# Mutating a minibinder against a DUF1353 protein

The target was a DUF1353 domain-containing protein from Alphaproteobacteria.

Target sequence: MERFPDELVLRKLNGSEWEVQARFRYWSARLLWWIEVPAGFTTDLASIPWFGRWYVSVDGDHTKAAVVHDYLYTRASAATFPSLTRREADRVFREALRLRGVGPIKTWIMYAAVRIGGGRMYRDE

Starting minibinder: MEEVIVAVFKVLARNPDAYRYFEELVERYGEDSPEGALYAFLKIVAEVILNEADDDKEEFLEELRRN

Predicted starting complex, target first:
Amino acid sequence: MERFPDELVLRKLNGSEWEVQARFRYWSARLLWWIEVPAGFTTDLASIPWFGRWYVSVDGDHTKAAVVHDYLYTRASAATFPSLTRREADRVFREALRLRGVGPIKTWIMYAAVRIGGGRMYRDE
Amino acid sequence: MEEVIVAVFKVLARNPDAYRYFEELVERYGEDSPEGALYAFLKIVAEVILNEADDDKEEFLEELRRN
Repeated sequence: MERFPDELVLRKLNGSEWEVQARFRYWSARLLWWIEVPAGFTTDLASIPWFGRWYVSVDGDHTKAAVVHDYLYTRASAATFPSLTRREADRVFREALRLRGVGPIKTWIMYAAVRIGGGRMYRDE
Repeated sequence: MEEVIVAVFKVLARNPDAYRYFEELVERYGEDSPEGALYAFLKIVAEVILNEADDDKEEFLEELRRN
């Protein structure tokens, strides 16, 4: 089964923001469910920490995972995943990074970064 | 830089308690030095990972052993 069946099509907005142009799906084995990021979703790719950018290639292996992770942090995603905790969303990010071919060490560094930095913004907690 | 990071995490896979010595390394090199800054960063990352739930922690250690 293709876990990322759609192409990720992003349009650059102002500053550091991007807009998803077409529905983008990820099958999560951890959730046993499809995560569907809607067209029009905007993100600044906050799940890619600044130190990961110089350490990790910028050519996009991790971008699909970051879009999924940013979406799971929003209230909009709670319509589908009302009980999803921040830790579970971060575990899904780790899963998706590995599926995109990000190496295990880089994956765990990026996971740790979102554990450290993500709590203040998770669904506006 | 990347080779040092990988080597440190491989040591952690063999001896998970080793991350506790990173504070000594930070003091030895000074946090304003490149080496001290690296060890301070690695200490924080290791503490986050090794203080996660048991199944996350075991997944981390298992992946490092396979790497």

All structures and effects on binding were computed rather than measured, with each outcome reflecting a model's assessment of the interface.

## Round 1: D56I

D56I was expected to weaken binding. Asp56, on the binder's fourth helix, had formed salt bridges with target Arg91 and Arg94. Isoleucine cannot pair with these positive charges, which may explain why no reliable pose emerged. The starting design remained the current lead.

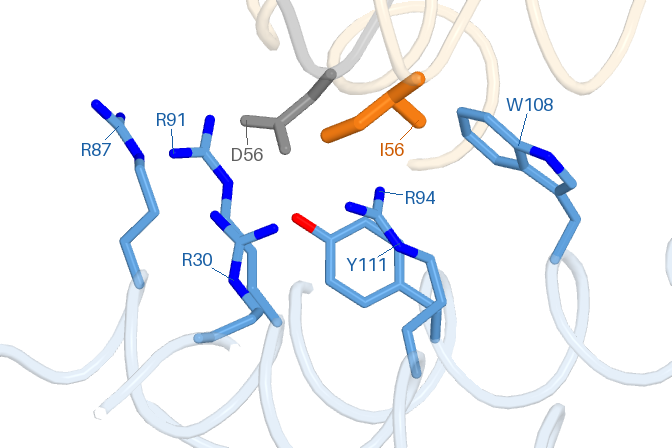
D56I near target Arg91 and Arg94, with the old side chain gray, the new one orange and target residues blue. These views use one predicted model apiece and draw its polar contacts as dashes; the discussion ignores those that don't recur across predictions.

## Round 2: D56Y, L64W

In the prediction, D56Y with L64W seemed to hurt binding, and the pair was dropped. Tyrosine removed the charge facing target Arg91 and Arg94, while tryptophan added bulk where Leu64 had rested against target Ile105. Either could have made the pose uncertain.

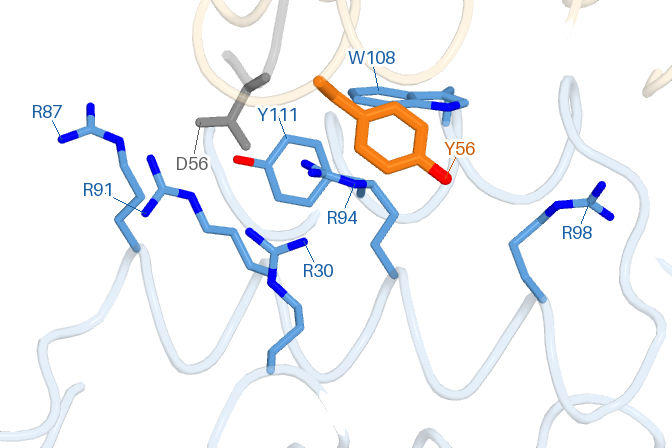
D56Y, laid onto the earlier pose, near target Arg91 and Arg94.

## Round 3: E2D, I5S, V6I, D56Q

Predicted affinity with E2D, I5S, V6I and D56Q fell below the current lead's. On the binder's first helix, Glu2 had paired with target Lys106, Glu2 and Ile5 had touched target Tyr55, and Val6 had met target Ile105. Glutamine at 56 could offer hydrogen bonds but no charge. The variant, lacking a dependable pose, was discarded.

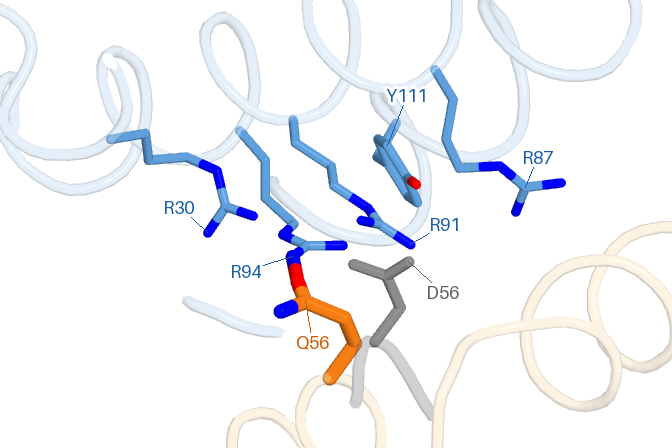
D56Q near target Arg91 and Arg94.

## Round 4: E2Q, I49L, E52W, A53Q

The model suggested that E2Q, I49L, E52W and A53Q hindered recognition of the target, and none was kept. Binder loop residue Glu52 had formed salt bridges with target Arg87 and Arg115 and a hydrogen bond with target Tyr111. Tryptophan could not reproduce that network, a plausible reason the pose became unclear. However, the mutations also neutralized Glu2, reshaped Ile49 against target Trp108 and enlarged Ala53.

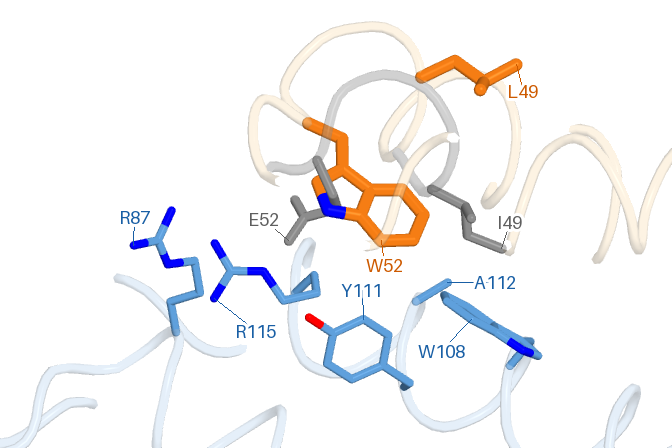
E52W and I49L near target Arg87, Trp108, Tyr111 and Arg115.

## Round 5: I5R, I44M, D56K, L64M

Together, I5R, I44M, D56K and L64M were expected to weaken binding. Lysine put a positive charge where Asp56 had paired with target arginines, probably causing repulsion. Hydrophobic contacts with target Tyr55, Ile116 and Ile105 were also at stake at binder positions 5, 44 and 64, respectively. No trustworthy pose resulted, and the current lead stood.

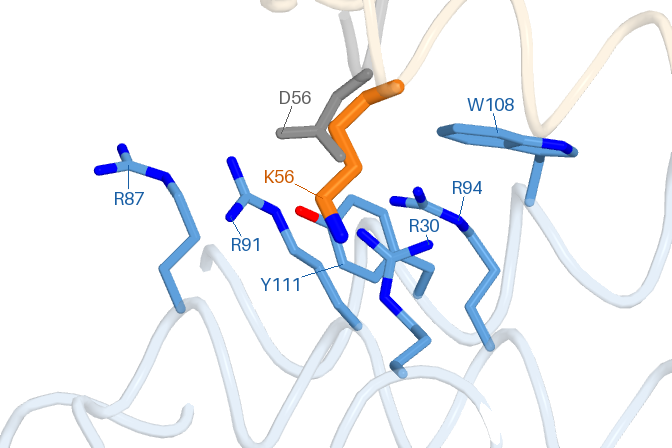
D56K, laid onto the earlier pose, near target Arg91 and Arg94.

## Round 6: A53P

A53P seemed to help binding in the model. Ala53, in the loop before the binder's fourth helix, had only grazed target Arg91, whereas proline packed against target Arg87. Its ring restricts the backbone, so it may also have steadied neighboring Glu52. This variant became the current lead.

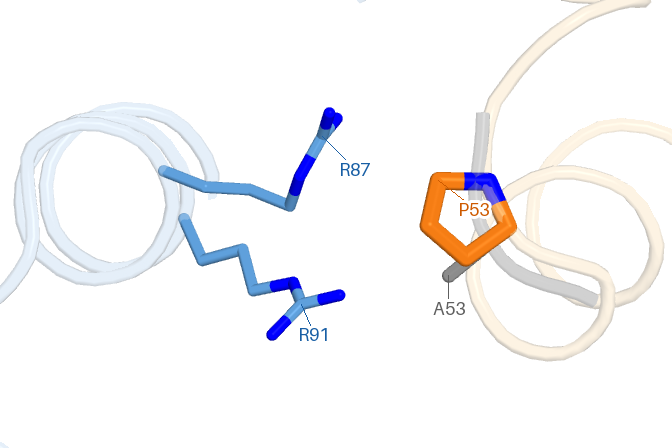
A53P beside target Arg87 and Arg91.

## Round 7: I5T, E31F, V48T, E63V

I5T, E31F, V48T and E63V brought a decline in predicted affinity and were set aside. Valine at 63 lost glutamate's salt bridge to target Arg98 and hydrogen bond to target Trp108. Thr5 lost the contact with target Trp54 that Ile5 made in the current lead. Thr48 still met target Ala112 and Ile116, and position 31 stayed off the interface.

The pose also shifted. Binder Val6, Phe9 and Leu64 left target Ile105, and new contacts, including some with target Trp50 and Trp54, apparently did not compensate.

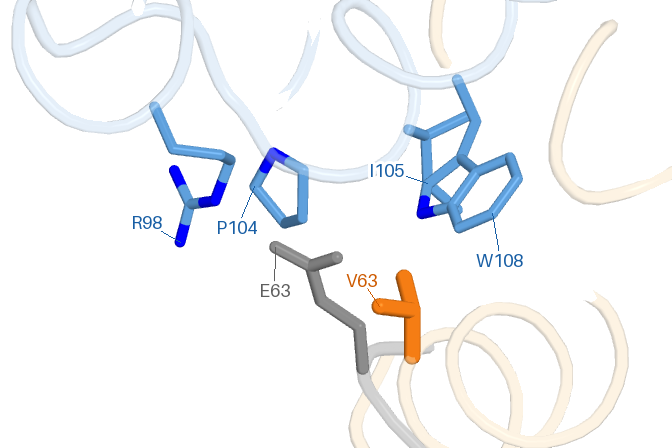
E63V near target Arg98, Pro104, Ile105 and Trp108.

## Round 8: I5L, F41L, E63D, L64E

The model suggested that I5L, F41L, E63D and L64E greatly hindered recognition, so the current lead was retained. Leucine at 41 removed an aromatic ring that had lain against target Phe51, and glutamate at 64 brought charge to hydrophobic target Ile105. The changes at 5 and 63 were chemically milder, but without a credible pose their effects could not be separated.

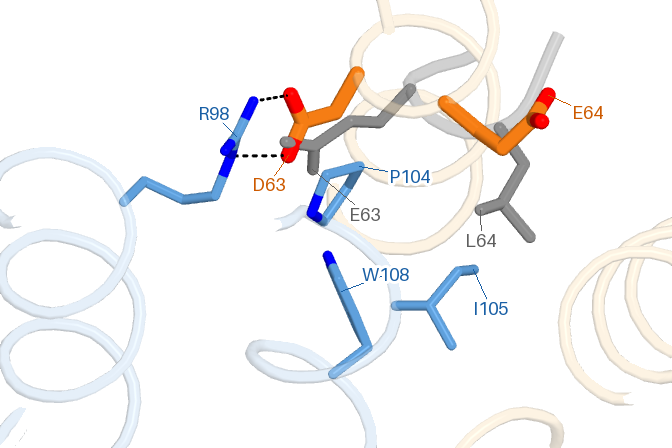
E63D and L64E near target Arg98, Pro104, Ile105 and Trp108.

## Round 9: E2K, L38F, D54P, D56E

E2K, L38F, D54P and D56E were expected to weaken binding sharply, and were rejected. Binder Leu38 and Asp54 had made no lasting target contact, and Glu2 had only brushed target Lys106. Glutamate at 56 kept the charge but lengthened the side chain, possibly misaligning it with target Arg91 and Arg94. Proline could also have disturbed the start of the fourth helix. The pose was too uncertain to tell.

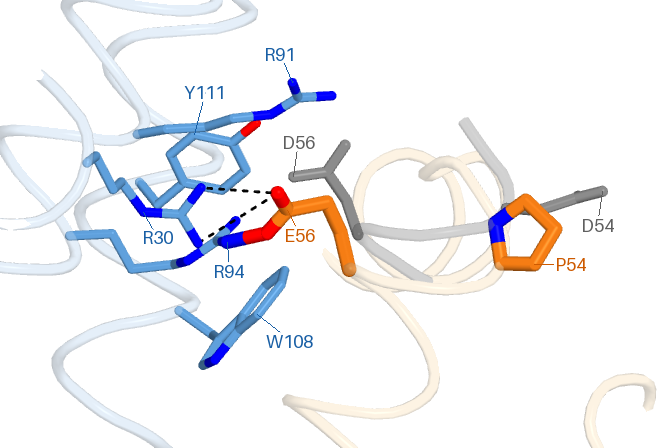
D56E and D54P near target Arg91 and Arg94.

## Round 10: P53L, D56E, E59M, F60W

P53L, D56E, E59M and F60W seemed to hurt modelled binding badly, leaving no convincing pose. The loop lost its proline, Asp56 was lengthened, and methionine removed the charge that had linked Glu59 to target Arg30 and Arg94. Tryptophan may also have crowded target Trp108, against which Phe60 had packed. None was carried forward.

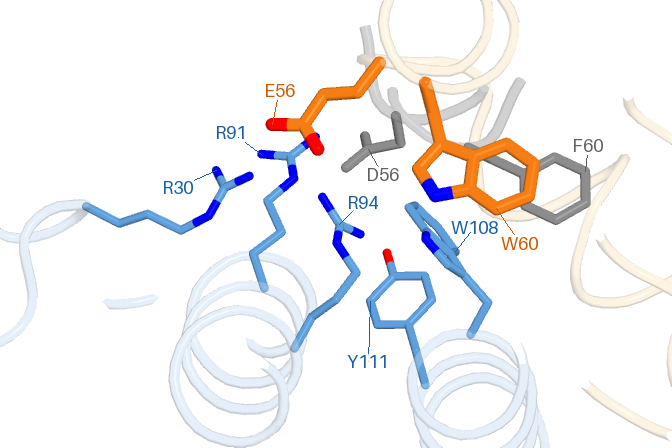
D56E and F60W, laid onto the earlier pose, near target Arg91, Arg94 and Trp108.

## Round 11: E2K, I5L

With E2K and I5L, predicted affinity dropped relative to the current lead, which stayed in place. Lys2 lost glutamate's light contact with target Lys106, perhaps through repulsion between like charges. Leu5 packed against target Tyr55, whereas Ile5 had met target Trp54. Either change could have been responsible.

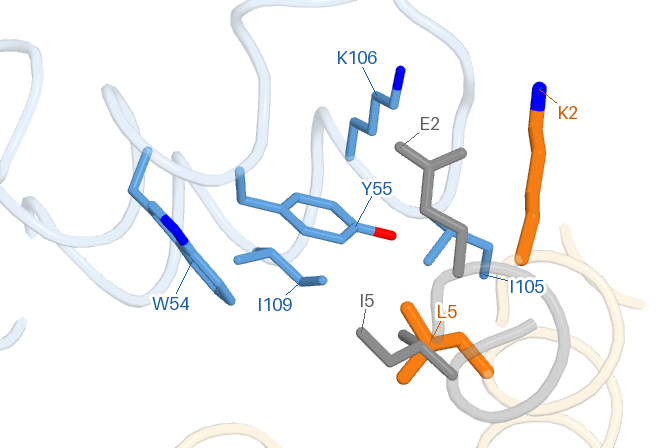
I5L and E2K near target Trp54, Tyr55 and Lys106.

## Round 12: E52W, E59Q

The model suggested that E52W and E59Q strongly impaired recognition, and both were abandoned. Glu52 had engaged target Arg87, Tyr111 and Arg115, while Glu59 had paired with target Arg30 and Arg94. Stripping these negative charges from such an arginine-rich site probably explained the lack of a settled pose.

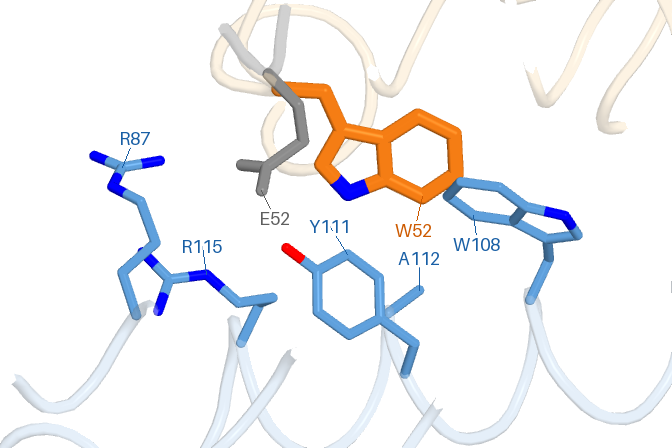
E52W near target Arg87, Tyr111 and Arg115.

## Round 13: M1V, P53M

M1V with P53M was expected to weaken binding greatly, and the current lead was unchanged. Binder Met1 had made no stable target contact, so the likelier cause was replacing Pro53, which had rested on target Arg87. Methionine is hydrophobic too, but lacks proline's backbone constraint. The pose could not be established.

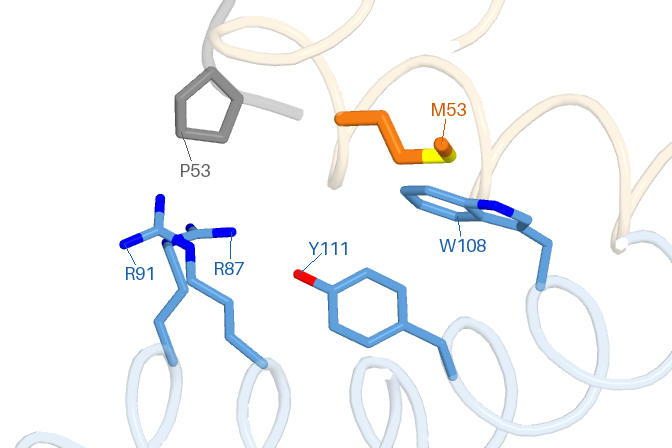
P53M, laid onto the earlier pose, near target Arg87 and Arg91.

## Round 14: I44D, E63D

I44D with E63D seemed to help predicted binding, and this variant became the current lead. The shorter Asp63 kept the salt bridge to target Arg98, the hydrogen bond to target Trp108 and the contact with target Pro104, while adding packing against Trp108. Asp44 gave up a marginal contact with target Ile116. Elsewhere, binder Ile49 gained target Ala112, and binder Leu64 left target Ile105.

Neither mutation could be credited alone, but the result suggested that E63D's companions had caused the decline in round 8.

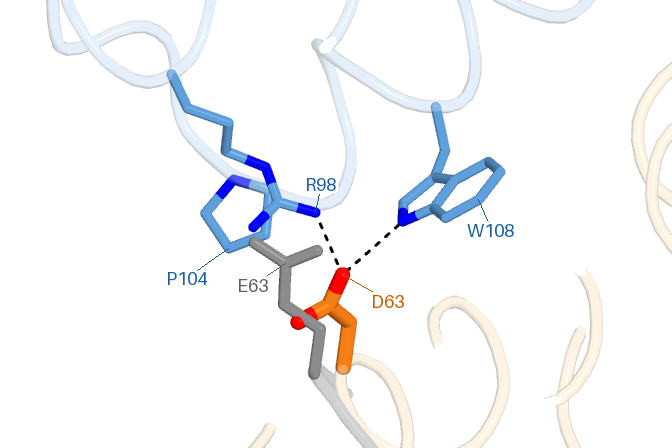
E63D beside target Arg98, Pro104 and Trp108.

## Round 15: E2V

E2V lowered computed affinity and was not adopted. Glu2 had only skimmed target Tyr55 and Ile105, and valine held no steady contact. Binder Ile49 also lost its packing against target Ala112. These small changes did not clearly explain the result, though glutamate may have offered some attraction to target Lys106.

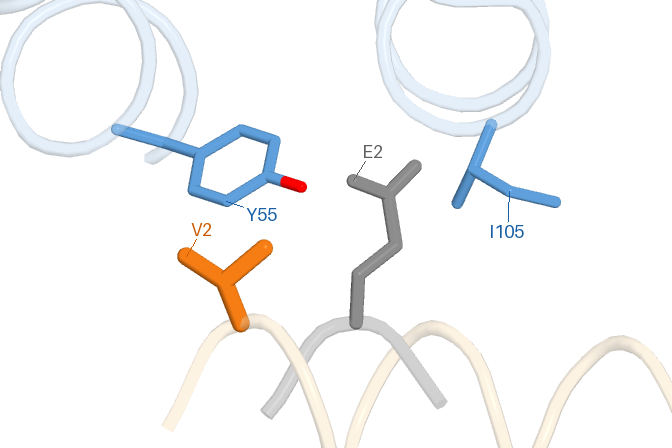
E2V near target Tyr55 and Ile105.

## Round 16: V6I, E27R, V48T, E58R

The model suggested that V6I, E27R, V48T and E58R enhanced recognition, and all were kept. The larger Ile6 preserved packing on target Ile105. Thr48 retained target Ile116 but lost valine's contacts with target Ala112 and Arg115. Neither new arginine engaged the target.

Elsewhere, binder Glu2 regained its salt bridge with target Lys106, and binder Asn67 packed against target Pro104 and Ile105. These contacts may have driven the gain, but no single mutation could claim it. V6I and V48T had each appeared in a weaker-ranked variant, showing how companions can obscure a mutation's effect.

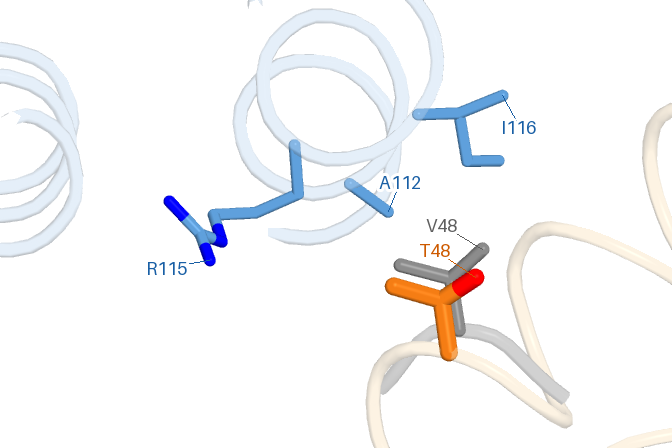
V48T near target Ala112, Arg115 and Ile116.

## The final design

The best design came from round 16 and carried V6I, E27R, I44D, V48T, A53P, E58R and E63D. It had a confidently modelled interface and was predicted to bind far better than the starting design.

Final sequence: MEEVIIAVFKVLARNPDAYRYFEELVRRYGEDSPEGALYAFLKDVAETILNEPDDDKREFLEDLRRN

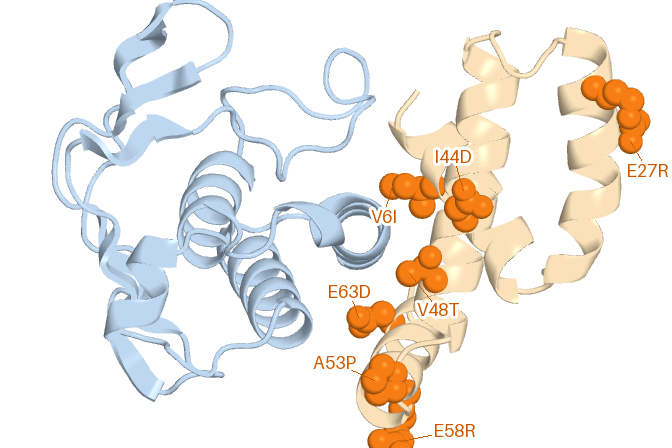
The final complex, with the target pale blue, the binder pale orange and side chains that differ from the start as orange spheres.

## What this target wants

The predictions favored acidic binder residues facing the target's arginines: Glu52 for Arg87 and Arg115, Asp56 for Arg91 and Arg94, Glu59 for Arg30 and Arg94, and Asp63 for Arg98. They also favored glutamate at 2, near target Lys106, and a rigid proline at 53.

Alongside these charges, the preferred design covered the target's hydrophobic surface. Binder Ile6 and Phe9 met Ile105, binder Val45 met Ile109 and Ala112, binder Ile49 and Phe60 met Trp108, and binder Phe41 met Phe51. Threonine served at 48, against target Ile116.

The predictions argued against removing the acids at 2, 52, 56, 59 or 63, or replacing Pro53. Every variant that altered Asp56 fared worse, even with glutamate, although only isoleucine was tested alone. Added positive charge appeared acceptable at 27 and 58, which made no steady contact with the target.